# Editing a minibinder against a Kitasatospora AMP-binding protein

The starting design is a 73-residue helical minibinder set against an AMP-binding protein from an unclassified Kitasatospora, possibly just one domain of it.

Target sequence: MRQRLPWPAADFDRRARRTPDAVALHDGEFMLTYRELATARDRLAVEIGRSRVPRGTLVGLRLGHGWLSVVGILGVRKHGCGYLPLDPRHPAARQHRLLRRAGVRHLLTESPDGLALEHLPTLSGRPVRAPVR

Starting binder sequence: MEELKERMKEIKKAAEENGYTSLNEFLYLFVDYVDEIEDEEKVQEHYNLLAAVQQVGSDLENMEKLLELIDQQ

This is the structural model for those sequences.
């Protein structure tokens, strides 16, 4: 665990409305306001929508411990999906088993250029998802 | 199983003050809990539940709902 605790997950939208210019998180000396974080979230949600990720499904997160992981959570939720973070302490084989058992077909990863959305091949099962309209 | 549920409750309380870091730890514990389930149909039910609780509400409310539903088992 690190530098600073992020703001409480439950109230992001409320805080972004009430105090958009307040600092929302610290990542080392790097700081983001609620406005900046919401902008990054909205951009990711647009990219997820352009990739036709079905709403109501789980998106896996293979992200580090920085601000991009928060953007990933917010963007996936904004698009209408749930998220399932992969535990970085687990070996890759265990992570792959989790993705299969959960029916995850989309994975958000960290790349040198930011966040990348990967489409996972269907190995043997149908995707797990909640009903959506 | 019960130990994992208790740790999930503790981490959920921390998320009220600590944000998304605690949320990730909560979901890591949820996965560990589901990993102990041998019945694949029940495993699917748990991941369906995770997806469903995340369709509405805040992420903290989603954790509360997930705990309630797990405790009903």

Every structure here is a prediction, and binding outcomes are computed from those modelled interfaces rather than measured.

The binder's second and third helices make most of the contact, covering target L58, the stretch from Y83 to P88, and L98. Around this largely nonpolar patch, acidic binder residues pair with target R77, R89, R94, R97 and R101. Each new design is compared with the working design, the best so far.

## A to I at position 51

What does A to I at position 51, in the third helix, do?

Predicted affinity falls sharply. Binder A51 rests against target L58, whereas the edited binder cannot be placed reliably. Isoleucine is also nonpolar, but its branched bulk probably overfills a space suited to a methyl group.

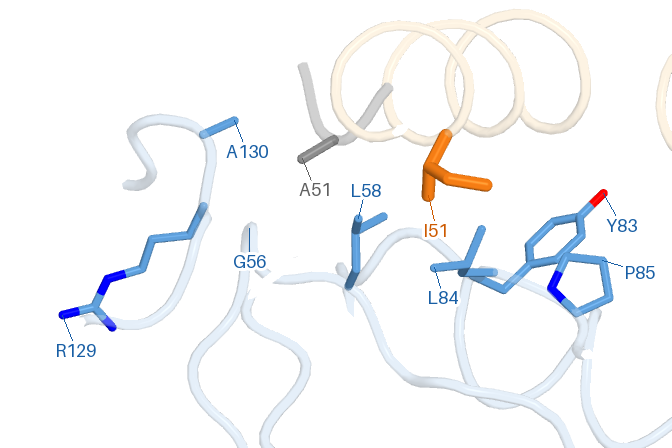
A to I at position 51, overlaid on the earlier pose near target L58 and Y83, with the old side chain gray, the new one orange and target residues blue. These views use one predicted model apiece and draw its polar contacts as dashes; the text follows the consensus of the predictions, so the two can differ.

## E to L at position 25, S to W at position 58

How does the binder fare with E to L at position 25 and S to W at position 58?

Predicted binding is greatly reduced, and no dependable pose emerges. Leucine cannot keep the salt bridge from binder E25 to target R89, while tryptophan adds bulk at a loop serine that has no consistent target contact. Either edit could be responsible.

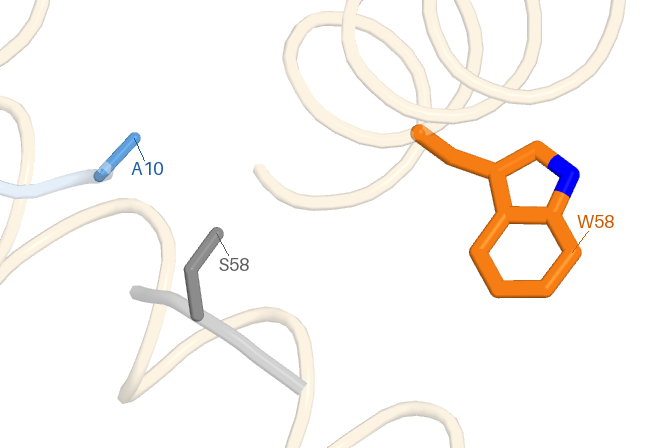
S to W at position 58, overlaid on the earlier pose near target A10.

## D to E at position 59

Does D to E at position 59, in the fourth helix, matter?

Predicted affinity rises, and this becomes the working design. Both acids form a salt bridge with target R77. Glutamate is one methylene longer, which may let it reach the arginine more comfortably while lying against neighbouring target side chains.

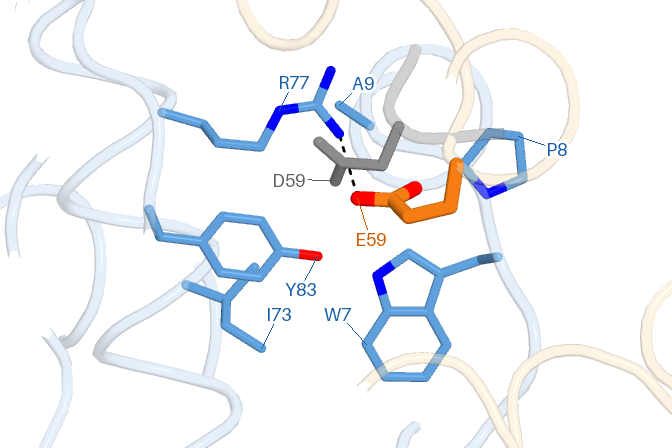
D to E at position 59, with target W7, R77 and Y83.

## L to F at position 50

What follows from L to F at position 50, in the third helix?

Predicted binding is much reduced. Binder L50 contacts target L58, and phenylalanine reaches target L84 too. Elsewhere, however, binder Y28 loses its hydrogen bond to the target L86 backbone and binder D35 its salt bridge to target R94. The ring may disturb the fit, though milder outcomes could accompany such losses, so the explanation is tentative.

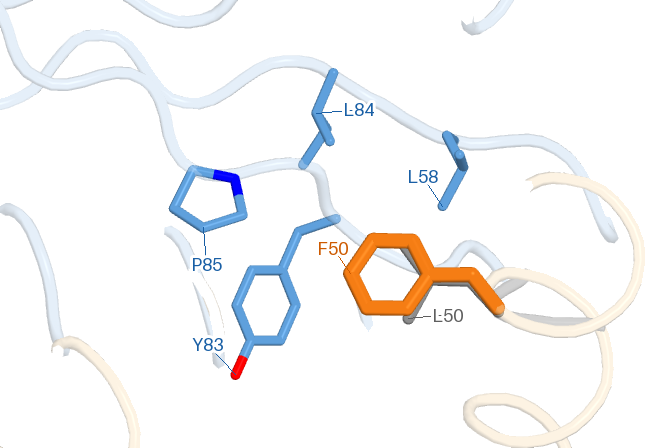
L to F at position 50, with target L58 and L84.

## S to N at position 22

What is the effect of S to N at position 22, in the second helix?

Predicted binding is essentially unchanged, so serine stays. Neither small polar residue contacts the target consistently, which probably explains the indifference.

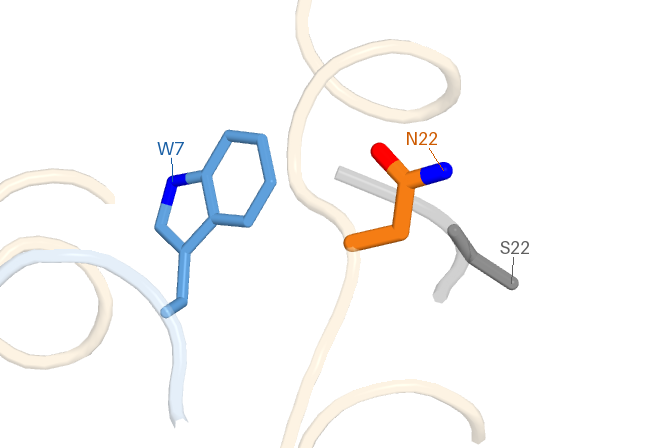
S to N at position 22, with target W7.

## Y to L at position 28

Where does Y to L at position 28, in the second helix, lead?

Predicted affinity holds about level, and tyrosine is kept. Binder Y28 covers target P85 through P88 and hydrogen-bonds to the target L86 backbone. Leucine gives up that bond and P88 but still covers P85 through D87, suggesting that nonpolar coverage is enough here.

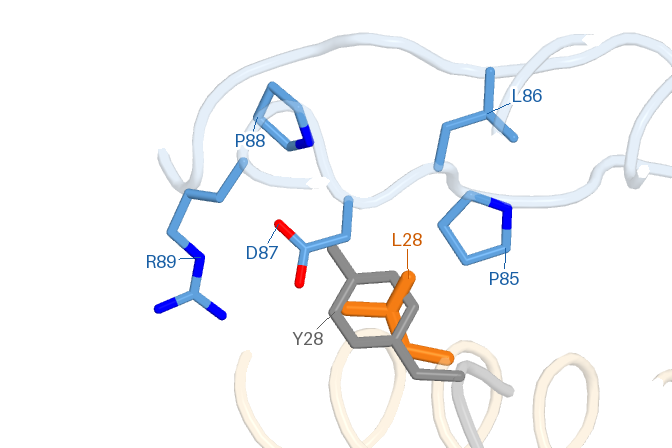
Y to L at position 28, with target P85 through R89.

## Y to E at position 20, Y to F at position 28

What comes of pairing Y to E at position 20 with Y to F at position 28?

Predicted binding is about the same, and neither edit is kept. The pose shifts as position 20 trades contact with target P6, W7 and P8 for a salt bridge to target R4. Phenylalanine lacks the hydroxyl for hydrogen bonding but still covers target P85 through D87 and also meets R2. Gains and losses may cancel.

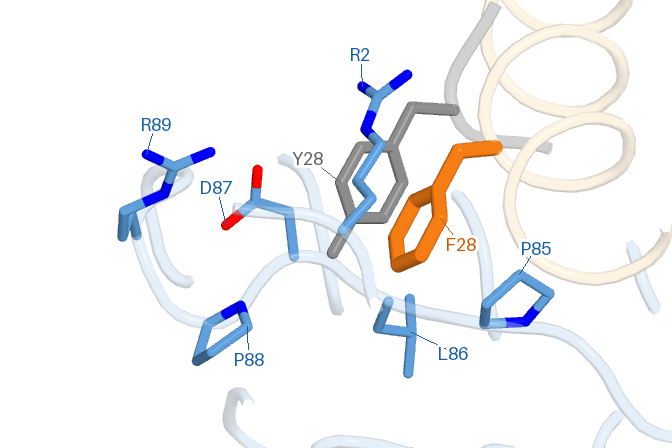
Y to F at position 28, with target R2 and P85 through R89.

## N to M at position 24, D to S at position 32

How do N to M at position 24 and D to S at position 32 act together?

Predicted binding is improved, and both edits join the working design. Methionine keeps the contact with target P85, plausibly suiting that nonpolar ring better than asparagine does. Serine gives up a salt bridge to target R94 and only grazes H90 and R94. Binder V31, D35 and M63 gain contacts with target L84, L98 and W7, respectively. Neither edit can be credited alone.

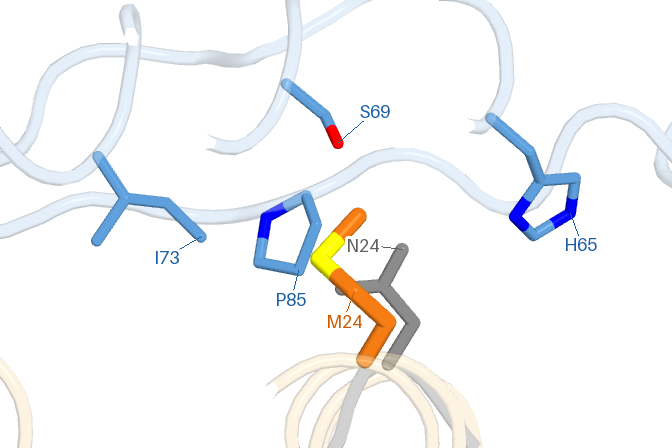
N to M at position 24, with target H65, I73 and P85.

## Y to P at position 28

What happens with Y to P at position 28?

Predicted affinity drops steeply. Tyrosine's coverage of target P85 through P88 gives way to an uncertain pose. Since leucine is tolerated here, the likely cause is that proline, lacking a backbone amide hydrogen, disrupts the binder's second helix.

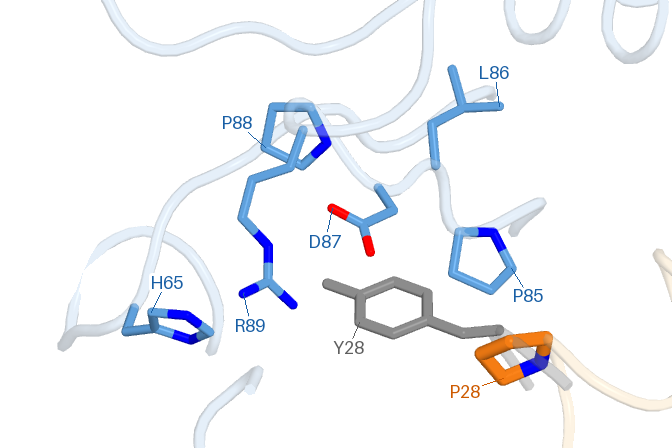
Y to P at position 28, with target P85 through R89.

## E to W at position 25, L to V at position 27

What do E to W at position 25 and L to V at position 27 produce?

The pair greatly reduces predicted binding, leaving no trustworthy pose. Tryptophan removes the charge facing target R89. Valine is shorter and less helix-friendly than the leucine that lies against target Y83 and P85. Their effects cannot be separated.

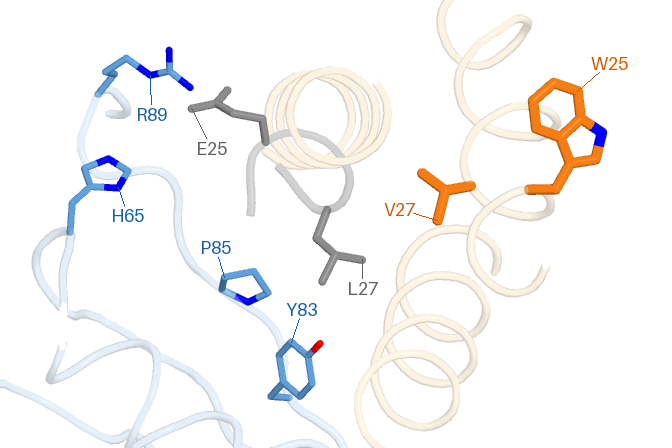
E to W at position 25 and L to V at position 27, overlaid on the earlier pose near target Y83, P85 and R89.

## N to Q at position 62

Does N to Q at position 62, in the fourth helix, make a difference?

Predicted affinity hardly moves, so asparagine remains. It only brushes target R77, whereas the longer glutamine hydrogen-bonds to target Y83. Binder E59 loses its own bond to that tyrosine, so the edit may merely exchange partners.

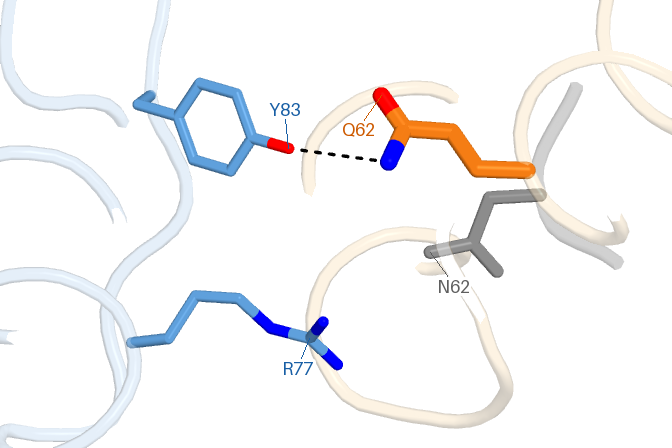
N to Q at position 62, with target R77 and Y83.

## T to V at position 21

How does T to V at position 21, in the second helix, turn out?

Predicted binding stays much as it is, and threonine is retained. Its faint contact with target L5 disappears with the similarly sized valine, while binder M24 and Y28 pick up target H65. The position appears peripheral.

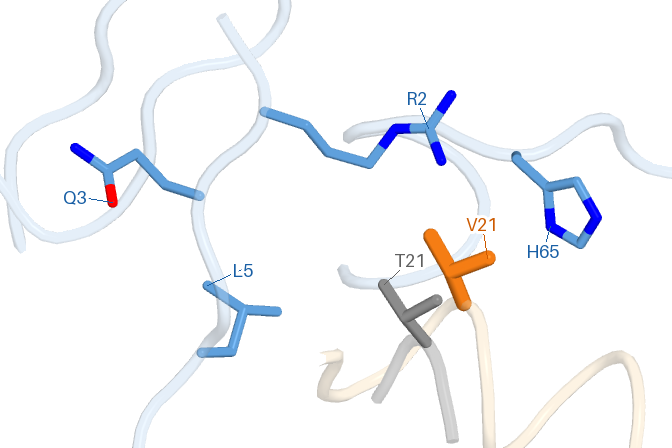
T to V at position 21, with target L5 and H65.

## D to R at position 35, E to R at position 36

What results from D to R at position 35 and E to R at position 36?

Predicted affinity falls a long way, and the binder's placement becomes uncertain. Binder D35 forms salt bridges with target R94, R97 and R101, so an arginine there would likely be repelled. Binder E36 has no regular target contact, but its charge is reversed too, so position 35 cannot take all the blame.

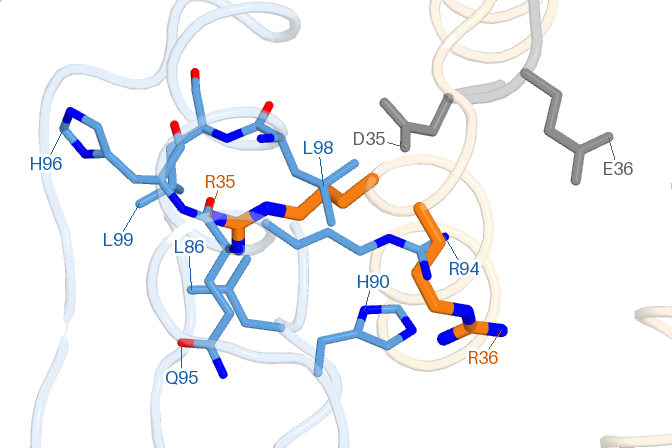
D to R at position 35 and E to R at position 36, overlaid on the earlier pose near target R94 and L98.

## M to L at position 63

What does M to L at position 63, in the fourth helix, change?

Predicted binding is roughly unchanged, and methionine stays. Binder M63 touches target W7, but the shorter leucine does not, and binder A15 and L23 lose W7 as well. New hydrogen bonds from binder Y28 and S32 to target H65 and R94 may compensate.

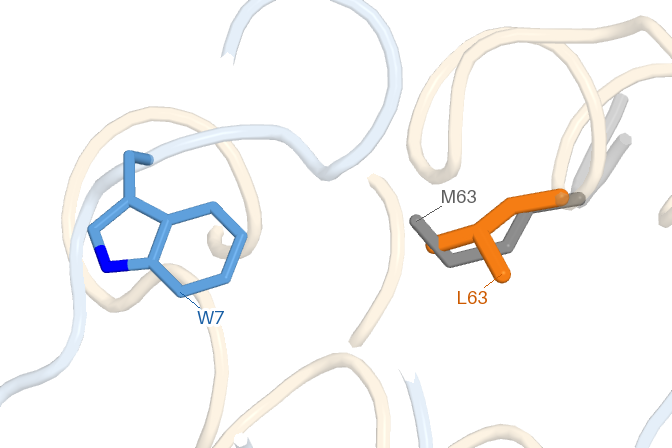
M to L at position 63, with target W7.

## T to V at position 21, N to Q at position 62

How do T to V at position 21 and N to Q at position 62 behave in combination?

Predicted affinity falls, although each edit alone is about neutral. Both positions make only glancing target contacts before and after, and glutamine now lacks its bond to target Y83. Binder A15 and L23 lose target W7, and the binder G57 backbone loses its hydrogen bond to target R77. These losses may add up, but why the pair causes them is unclear.

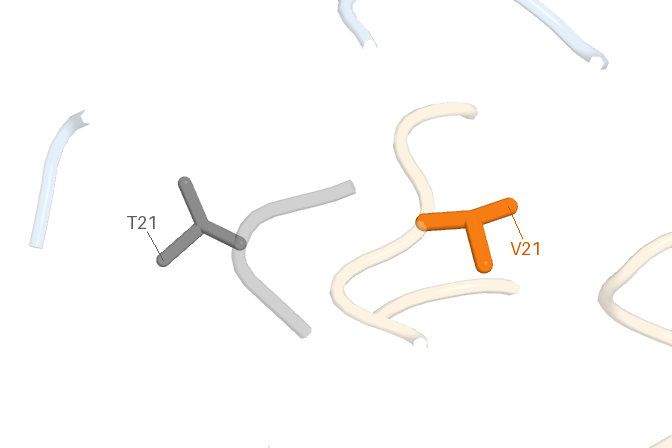
T to V at position 21, with the old binder overlaid on the new pose and no target residue near enough to draw.

## E to W at position 25, Q to M at position 54

Where do E to W at position 25 and Q to M at position 54 leave the binder?

Predicted binding is sharply reduced, with no reliable pose. The salt bridge to target R89 is again impossible, and methionine cannot replace binder Q54's side-chain hydrogen bond to the target Y83 backbone. Either loss could matter.

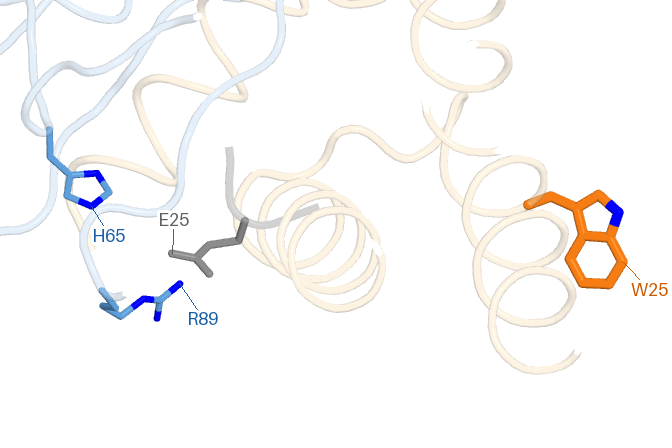
E to W at position 25, overlaid on the earlier pose near target H65 and R89.

## E to I at position 36

What about E to I at position 36, at the end of the second helix?

Predicted affinity falls heavily, and the pose becomes unreliable. Contacts do not explain this, since binder E36 has no lasting target partner. Its charge may complement the nearby target arginines, or isoleucine may unsettle the end of the helix.

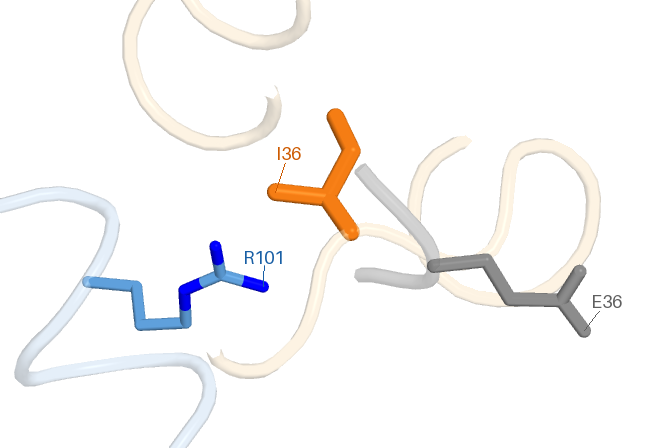
E to I at position 36, overlaid on the earlier pose near target R101.

## Q to V at position 54

How does Q to V at position 54, in the third helix, fare?

Predicted binding is greatly reduced, and the binder finds no convincing placement. Binder Q54 lies against target G82 and Y83, hydrogen-bonds to the Y83 backbone, and accepts a bond from target R77 through its own backbone. Valine probably lacks both the reach and the polar tip for this site.

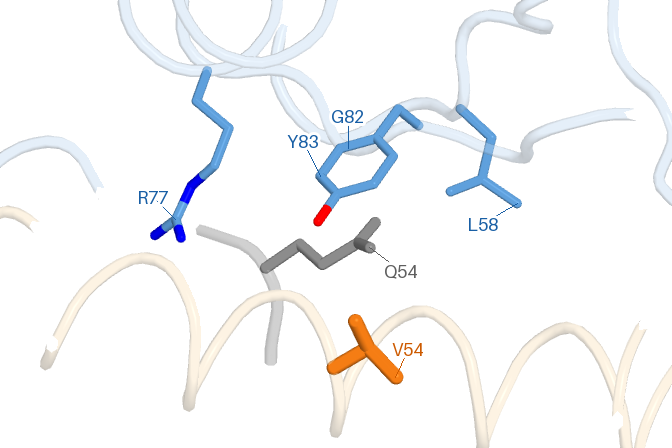
Q to V at position 54, overlaid on the earlier pose near target R77, G82 and Y83.

## The resulting design and what the target favors

The best design carries D to E at position 59, N to M at position 24 and D to S at position 32. Its predicted binding is greatly improved over the start, and its interface is modelled with confidence.

Final binder sequence: MEELKERMKEIKKAAEENGYTSLMEFLYLFVSYVDEIEDEEKVQEHYNLLAAVQQVGSELENMEKLLELIDQQ

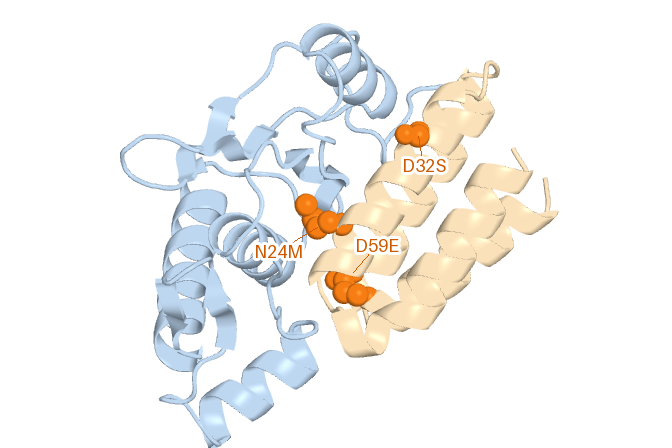
The final complex, with the target pale blue, the binder pale orange and the side chains that differ from the start as orange spheres.

The predictions favor a closely fitted nonpolar centre. Binder M24, L27, Y28 and V31 cover target Y83 through P88, while binder Y47, L50 and A51 surround target L58. Position 51 appears to need a small side chain, and position 50 prefers leucine to phenylalanine. Position 28 accepts tyrosine, leucine or, in a paired edit, phenylalanine.

Around that centre, they favor acids facing the target's arginines: glutamate over aspartate at position 59 for R77, binder D35 for R94, R97 and R101, and binder E40 for R101. Binder E25, facing R89, also seems worth keeping, though it is never edited alone. The acid at position 32 is dispensable, at least alongside binder M24. Position 54 favors glutamine, whose long polar side chain reaches the target backbone.

The predictions argue against extra bulk near target L58, proline within the second helix, positive charge beside the arginine cluster, and replacing binder E36 merely because it lacks contacts. Positions 21, 22, 62 and 63 tolerate conservative single edits, but edits that are harmless separately can lower predicted affinity together.